# Fitting a nanobody to the HicA toxin

The site on toxin HicA from Candidatus Paceibacterota poses a problem of mixed chemistry. Acidic and greasy side chains share one helix, while a neighbouring strand sets hydrophobic surface beside positive charge. A binder has to cover the greasy parts while compensating the polar groups for the water it displaces.

Target sequence: MTKRAKRVKKLSTSPENIRFEVLDAILLEHGFICRQPSSGSSHYIYYKKKKQITVPYKRPFIKEVYIKRVRELIEDEKK

Starting nanobody (VHH): DVQLQESGGGLVQAGGSLRLSCAASGSISSFNQLGWWRQAPGKEREFVARIINDGYITLADSVKGRFTISIDSAENTLALQMNRLKPEDTAVYYCFAYNGDDYWGQGTQVTVSS

Predicted complex (target, then binder):
Amino acid sequence: MTKRAKRVKKLSTSPENIRFEVLDAILLEHGFICRQPSSGSSHYIYYKKKKQITVPYKRPFIKEVYIKRVRELIEDEKK
Amino acid sequence: DVQLQESGGGLVQAGGSLRLSCAASGSISSFNQLGWWRQAPGKEREFVARIINDGYITLADSVKGRFTISIDSAENTLALQMNRLKPEDTAVYYCFAYNGDDYWGQGTQVTVSS
């Protein structure tokens, strides 16, 4: 299993322990383009074609609801 | 309107190095995000590296430890240093910038021979 595949699998197996850096890399590697709103917002916006998700930055781990949404977006691409 | 122009591509042997540059017609410091993407024939565009205003850098797993992204404010360019190149790094490399709108360069070919 590649490092990329292991990282994506963590979205399912350890959703409560996903750092922003991990989630950001996953989205970028799946072809999403990251946008940050003007004025230094903590909200990162990722888009790809008609798909979009907003991820509020949080340390040490991103809130699990956003991890679930990212997982669903990536799984929909496989279908 | 912002224009991005890549340079530094070429043919290199596996294990070699190349340095790509992206020149912007406007100030490169005006962008929230700058990065590099690549596309090999018959494949989807693939993320390579990104830097945002605070200096936060993201690299694709396939290039970590081999590629370095940086901004040269004095030259008004974005750079990608590519070391220990592999044949699978062969692609057209595109500069990307975001300031509220997306901007893409025309691309520069990198070919890594085995």

Every structure and binding change described here is a computational prediction, with no experimental observation behind it. Residues are numbered sequentially along each chain, without an antibody numbering scheme. All swaps are in the nanobody, and each design is compared with the reference, the best design up to that point.

## The target strand and its surroundings

Problem: What does F96I + Y98F + D102L do in CDR3?

Solution: It is predicted to impair binding, so the reference stands. There, binder Phe96 rests on target Ile33, binder Tyr98 lies against target Arg35, and binder Asp102 forms a salt bridge with that arginine and a hydrogen bond with target Tyr47. The new design cannot be placed reliably. Leucine can make neither polar bond, but its share of the loss is unknown.

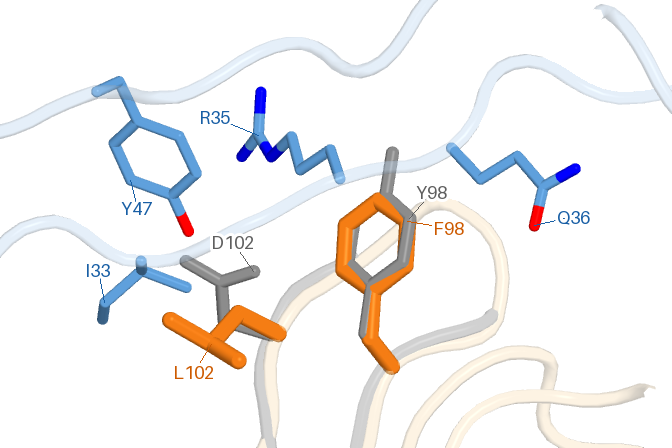
Y98F + D102L overlaid on the reference pose, with old side chains gray, new ones orange, and target Ile33, Arg35, Gln36 and Tyr47 blue. These views use one predicted model apiece and draw its polar contacts as dashes; the description keeps to bonds found in a majority of the models.

Problem: How does Q33M + R50N + F96L, spanning all three CDRs, fare?

Solution: This design is predicted to impair binding severely and is dropped. In the reference, binder Gln33 hydrogen-bonds to the backbone of target Cys34, and binder Arg50 pairs with target Asp24. No dependable complex emerges, perhaps because an amide, a positive charge and the ring on target Ile33 vanish together.

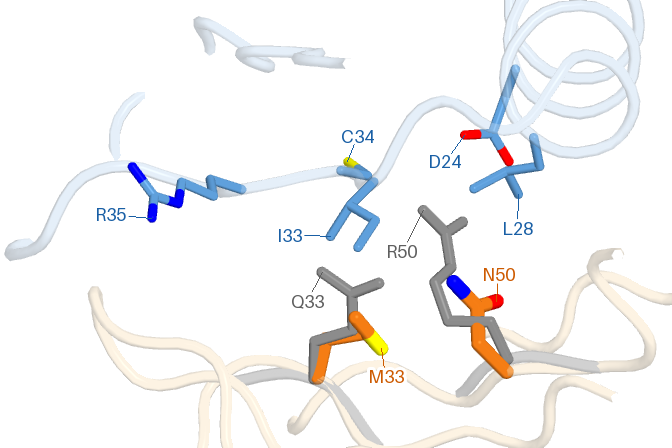
R50N + Q33M overlaid on the reference pose, near target Asp24, Ile33 and Cys34.

Problem: What follows from I52S in CDR2?

Solution: The swap is predicted to improve binding and enters the reference. Binder Ile52 only grazes target Gln36 and Tyr44, and serine grazes Gln36 alone. Binder Gln33 also loses its bond to the target backbone, so the contacts do not explain the gain. Isoleucine's branched shape may sit awkwardly here.

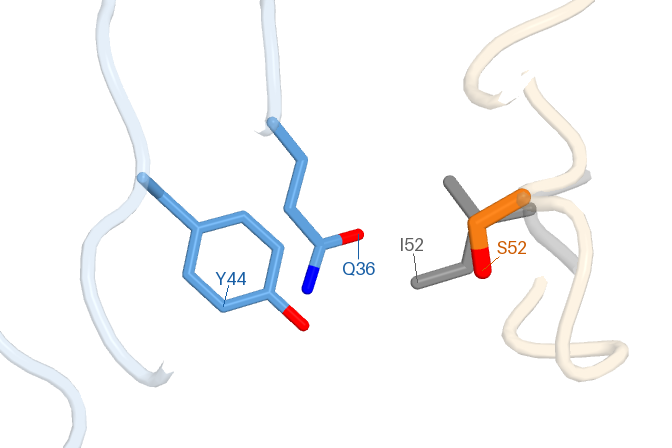
I52S beside target Gln36 and Tyr44.

Problem: What does the larger ring of Y98W bring?

Solution: Predicted binding is essentially unchanged, and tyrosine stays. Tryptophan extends the packing from target Arg35 to Gln36. Elsewhere, binder Arg50 reaches target Leu28 and binder Asp61 bonds to the backbone of target Arg4. Added contacts need not make a better design.

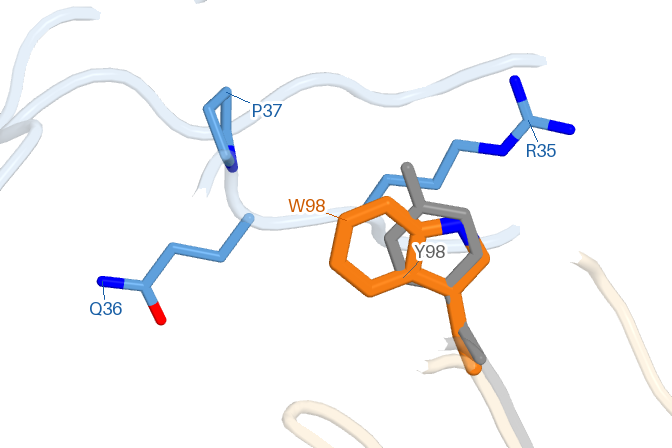
Y98W with target Arg35, Gln36 and Pro37.

Problem: How does Q33A + Y98R + D102S compare?

Solution: It is predicted to impair binding greatly and is discarded. Binder Gln33 now touches target Cys34 and hydrogen-bonds to target Gln36, a bond alanine's side chain cannot make. The other swaps put a positive charge beside target Arg35 and remove its acidic partner. Repulsion is plausible, though the binding geometry is unresolved.

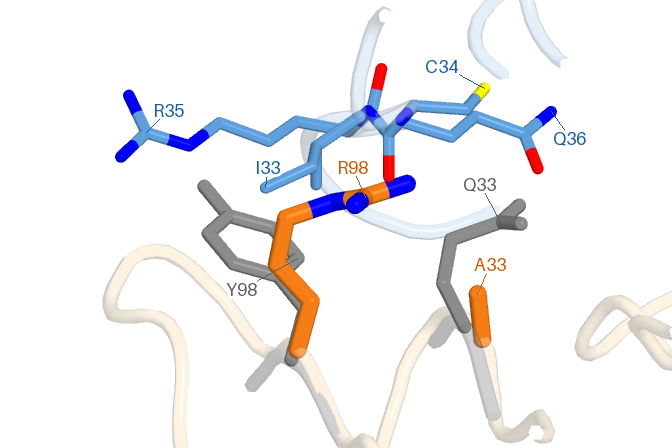
Y98R + Q33A overlaid on the reference pose, beside target Cys34, Arg35 and Gln36.

Problem: What happens when N32D adds a charge to CDR1?

Solution: The added acid is predicted to impair binding, so asparagine remains. Binder Asn32 skims target Gln36, Ser38 and Ser39, whereas aspartate skims only Gln36. Such faint contacts explain little, although none offers the acid a countercharge.

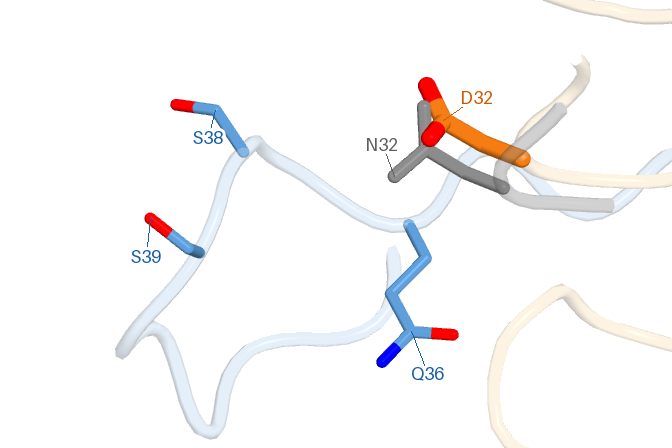
N32D near target Gln36, Ser38 and Ser39.

Problem: What comes of Q33R + S52P + D102N?

Solution: Together these swaps are predicted to impair binding sharply, and none is kept. No convincing arrangement is found. Arginine may crowd the place where binder Gln33 meets target Cys34 and Gln36, proline constrains the CDR2 backbone, and asparagine removes the charge facing target Arg35. Any could contribute.

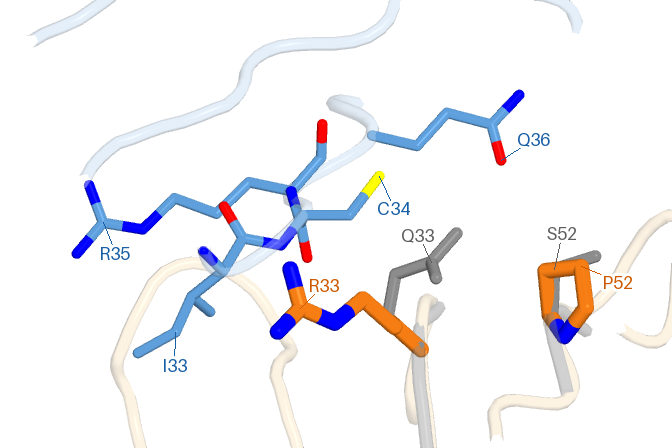
Q33R + S52P overlaid on the reference pose, near target Cys34, Arg35 and Gln36.

## The CDRs around target Asp24 and Arg35

Problem: Where does R50K + S52H + D102S lead?

Solution: The design is predicted to impair binding heavily and is set aside, with its placement uncertain. Lysine retains the charge that binder Arg50 offers target Asp24, and histidine adds bulk near target Gln36. Serine cannot replace the salt bridge to target Arg35, a reasonable suspect that this combination does not isolate.

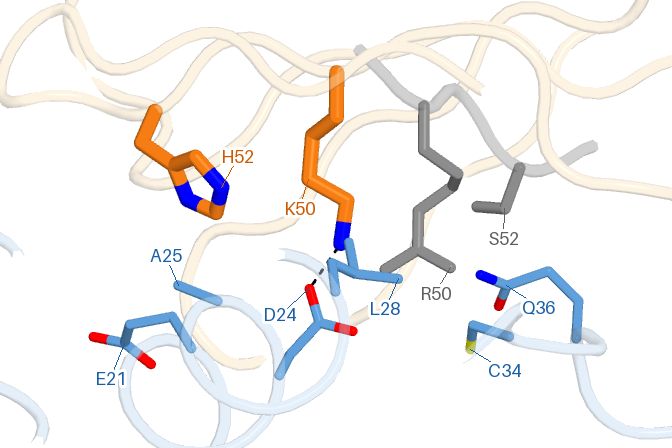
R50K + S52H with target Asp24, Leu28 and Gln36.

Problem: What is the effect of S52I + Y56F + D102E?

Solution: It is predicted to impair binding, leaving the reference in place. Binder Ile52 brushes target Tyr44, and binder Phe56 covers target Phe20 and Glu21 as tyrosine does. Binder Glu102 keeps the bonds to target Arg35 and Tyr47 and also leans on that tyrosine. Elsewhere, hydrogen bonds to the target backbone appear as binder Gln33 releases its bond to target Gln36. The contacts show no clear cause, but restoring isoleucine undoes an earlier gain.

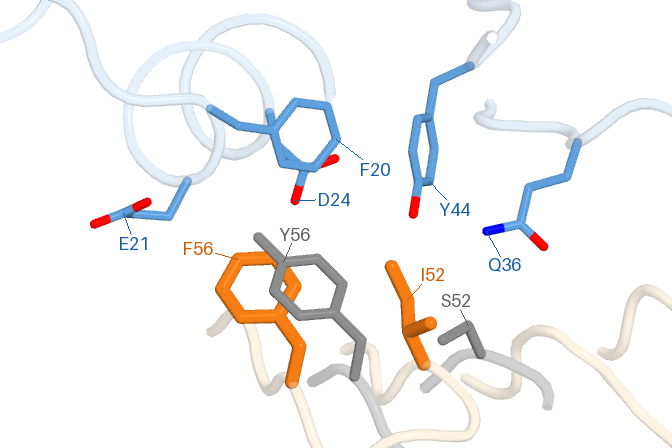
Y56F + S52I with target Phe20, Glu21, Gln36 and Tyr44.

Problem: What does D102E do alone?

Solution: This swap too is predicted to impair binding, and aspartate is retained. Both acids form a salt bridge with target Arg35 and a hydrogen bond with target Tyr47, so the contacts cannot distinguish them. Glutamate's extra methylene may cost strain or flexibility in reaching the same partners.

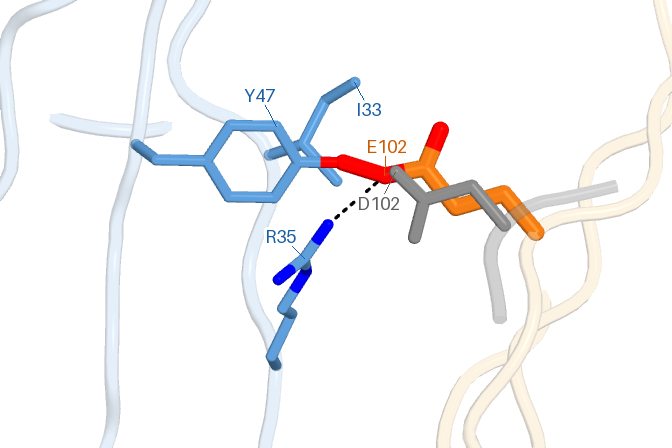
D102E with target Ile33, Arg35 and Tyr47.

Problem: How does Y98D, another acid near target Arg35, perform?

Solution: It is predicted to impair binding and is not adopted. Aspartate still touches target Arg35, without a salt bridge, and bonds to the backbone of target Gln36. Binder Glu44 gains salt bridges to target Lys48 and Lys49, while binder Tyr56 leaves target Phe20. A broad aromatic face probably suits the arginine better than a short acid does.

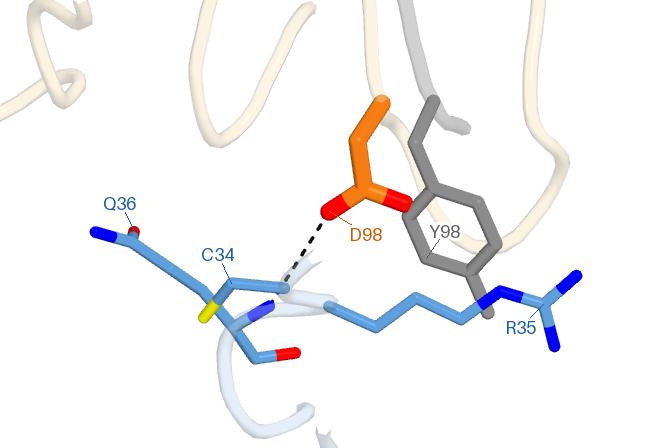
Y98D beside target Cys34, Arg35 and Gln36.

Problem: What does L34V in CDR1 change?

Solution: Valine is predicted to impair binding drastically, so leucine stays. Binder Leu34 has no lasting target contact, and the new design has no trustworthy pose, so contacts give no explanation. Leucine may support the fold that positions its neighbour, binder Gln33.

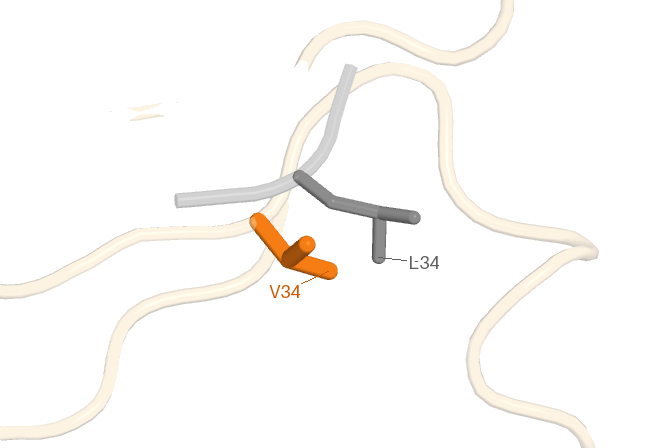
L34V, with no target residue close enough to be drawn.

Problem: What results from D102R?

Solution: Reversing the charge is predicted to impair binding strongly, and the swap is rejected. Binder Asp102 engages target Arg35 and Tyr47, whereas the new design settles into no clear complex. The likely cause is that attraction to the target arginine becomes repulsion.

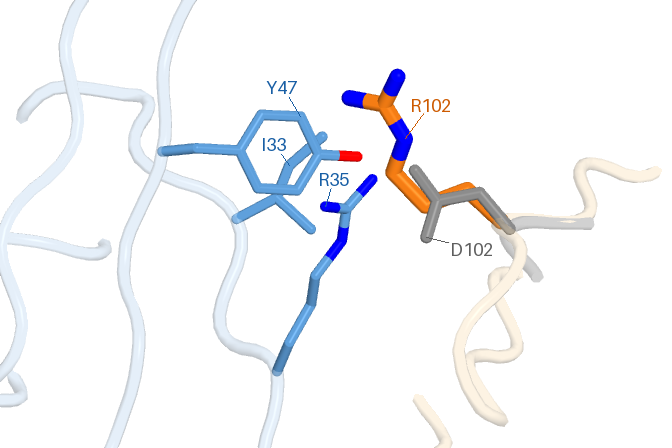
D102R overlaid on the reference pose, with target Ile33, Arg35 and Tyr47.

## The acidic helix and the adjoining sheet

Problem: How does R50K + Y56R + F96H turn out?

Solution: The combination is predicted to impair binding and goes no further. Binder Lys50 preserves the salt bridge to target Asp24 and touches target Leu28. Binder Arg56 trades packing on target Phe20 and Glu21 for a salt bridge to Glu21 and a hydrogen bond to target Tyr57. Binder His96 scarcely reaches target Ile33. The new polar bonds may not repay the lost aromatic packing.

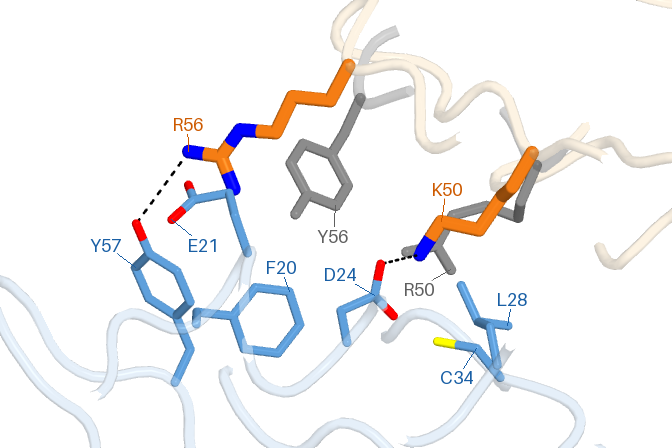
Y56R + R50K with target Phe20, Glu21, Asp24 and Tyr57.

Problem: What happens with G55T + Y56F + Y98W?

Solution: This design is predicted to improve binding and becomes the reference. Binder Thr55, like glycine, makes no persistent target contact. Binder Phe56 adds target Asp24 to the packing on Phe20 and Glu21, binder Trp98 spans target Arg35 and Gln36, and binder Arg50 meets target Leu28. Broader packing or a stiffer CDR2 could be responsible.

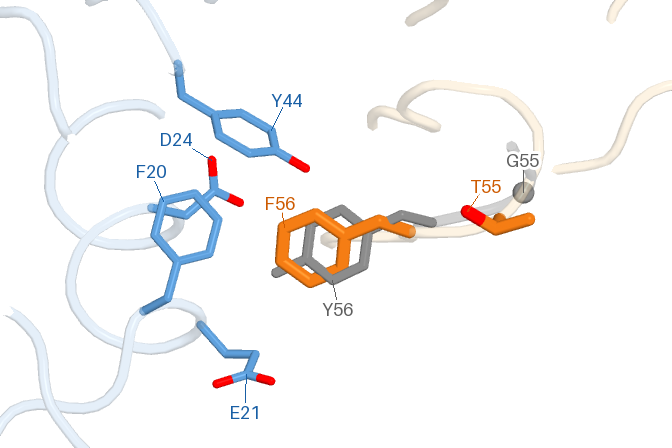
Y56F + G55T near target Phe20, Glu21, Asp24 and Tyr44.

Problem: What does the reversal W98Y do?

Solution: It is predicted to leave binding about the same, and the reference keeps tryptophan. Either ring covers target Arg35 and Gln36 here. The preceding gain therefore probably comes from G55T, Y56F or both.

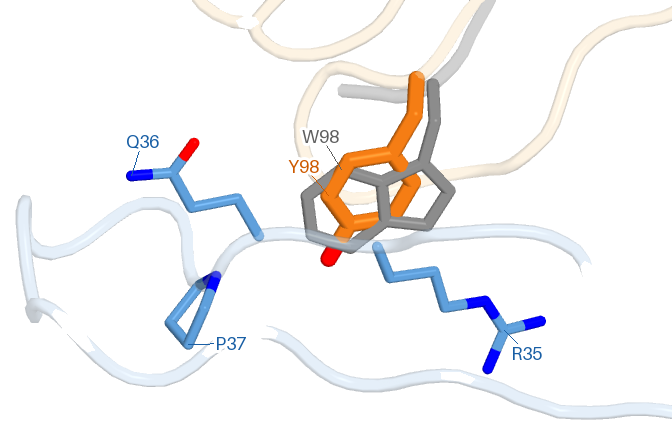
W98Y with target Arg35, Gln36 and Pro37.

Problem: How does T58W in CDR2 fare?

Solution: Tryptophan is predicted to impair binding severely, so threonine remains. Binder Thr58 hydrogen-bonds to target Asp24 and nestles against target Ala25 and Leu28. The new design cannot be positioned with confidence, which suggests that an indole is too large for this close approach to the helix.

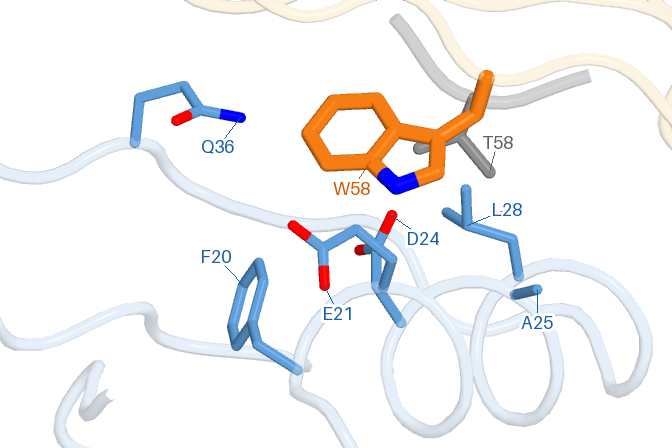
T58W beside target Asp24, Ala25 and Leu28.

Problem: What does D102N do by itself?

Solution: It is predicted to impair binding greatly and is dropped. In this reference, binder Asp102 forms a salt bridge with target Arg35. Asparagine is similar in size but neutral, and yields no reliable complex. This points to the negative charge itself as important.

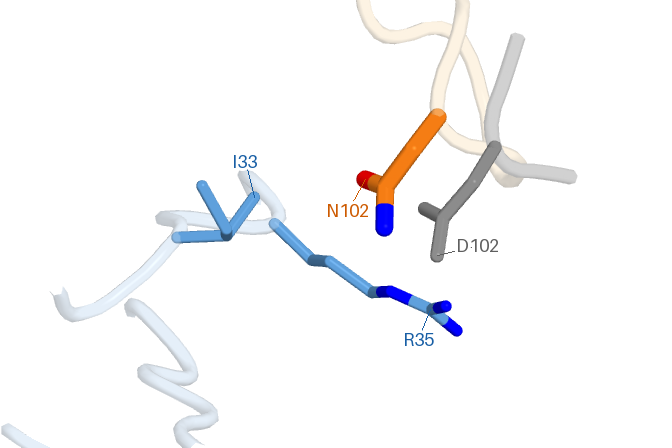
D102N with target Ile33 and Arg35.

Problem: What is the effect of S52M?

Solution: Methionine is predicted to improve binding and is carried forward. Where binder Ser52 only brushes target Gln36 and Tyr44, methionine packs against both, perhaps because its flexible, unbranched chain fits where isoleucine does not. Binder Gln33 regains its bond to the backbone of target Cys34, binder Glu44 pairs with target Lys48, and the backbone of binder Gly100 bonds to target Arg35. Some packing on target Leu28, Phe32 and Cys34 is lost.

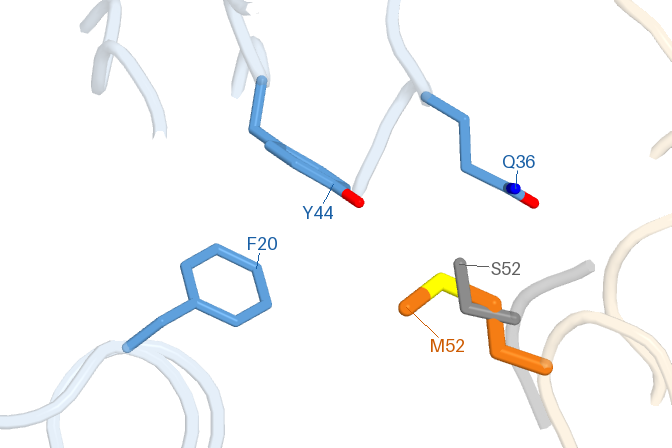
S52M with target Phe20, Gln36 and Tyr44.

## The whole interface

The best design carries I52M + G55T + Y56F + Y98W and is predicted to improve binding greatly over the start.

Final sequence: DVQLQESGGGLVQAGGSLRLSCAASGSISSFNQLGWWRQAPGKEREFVARIMNDTFITLADSVKGRFTISIDSAENTLALQMNRLKPEDTAVYYCFAWNGDDYWGQGTQVTVSS

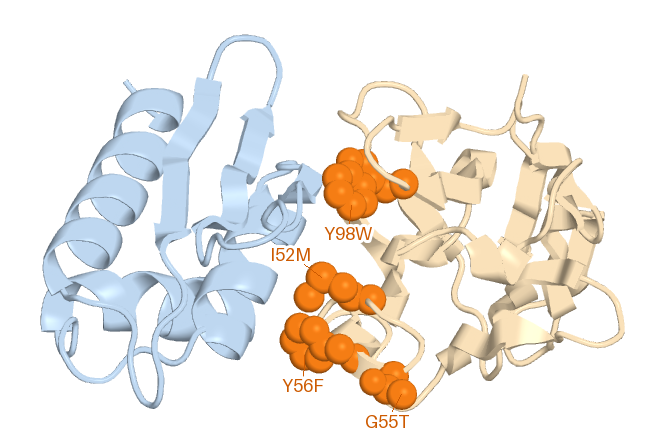
The final complex, with the target pale blue, the binder pale orange and the side chains that differ from the start as orange spheres.

Along the target strand, the predictions favor aspartate at binder position 102, over a longer acid, an amide or a positive charge. It pairs with target Arg35 in earlier references, although the final model shows only its hydrogen bond to target Tyr47. Binder position 98 suits tyrosine or tryptophan against target Arg35. Binder Trp37, Phe96 and Trp104 surround target Ile33, and binder Gln33 supplies hydrogen bonds nearby.

On the helix side, the favored design has compact binder Thr58 against target Ala25 and Leu28, binder Arg50 opposite target Asp24, and an aromatic ring at binder position 56. Evidence for binder positions 33, 50, 55, 56 and 96 comes only from combined swaps, and framework contacts such as binder Phe47 on target Leu28 are untested.

At binder position 52, facing target Gln36 and Tyr44, the predictions prefer methionine, then serine, then isoleucine. They argue against acids at binder positions 32 and 98, a bulky ring at 58, valine in place of Leu34, and loss of the negative charge at 102.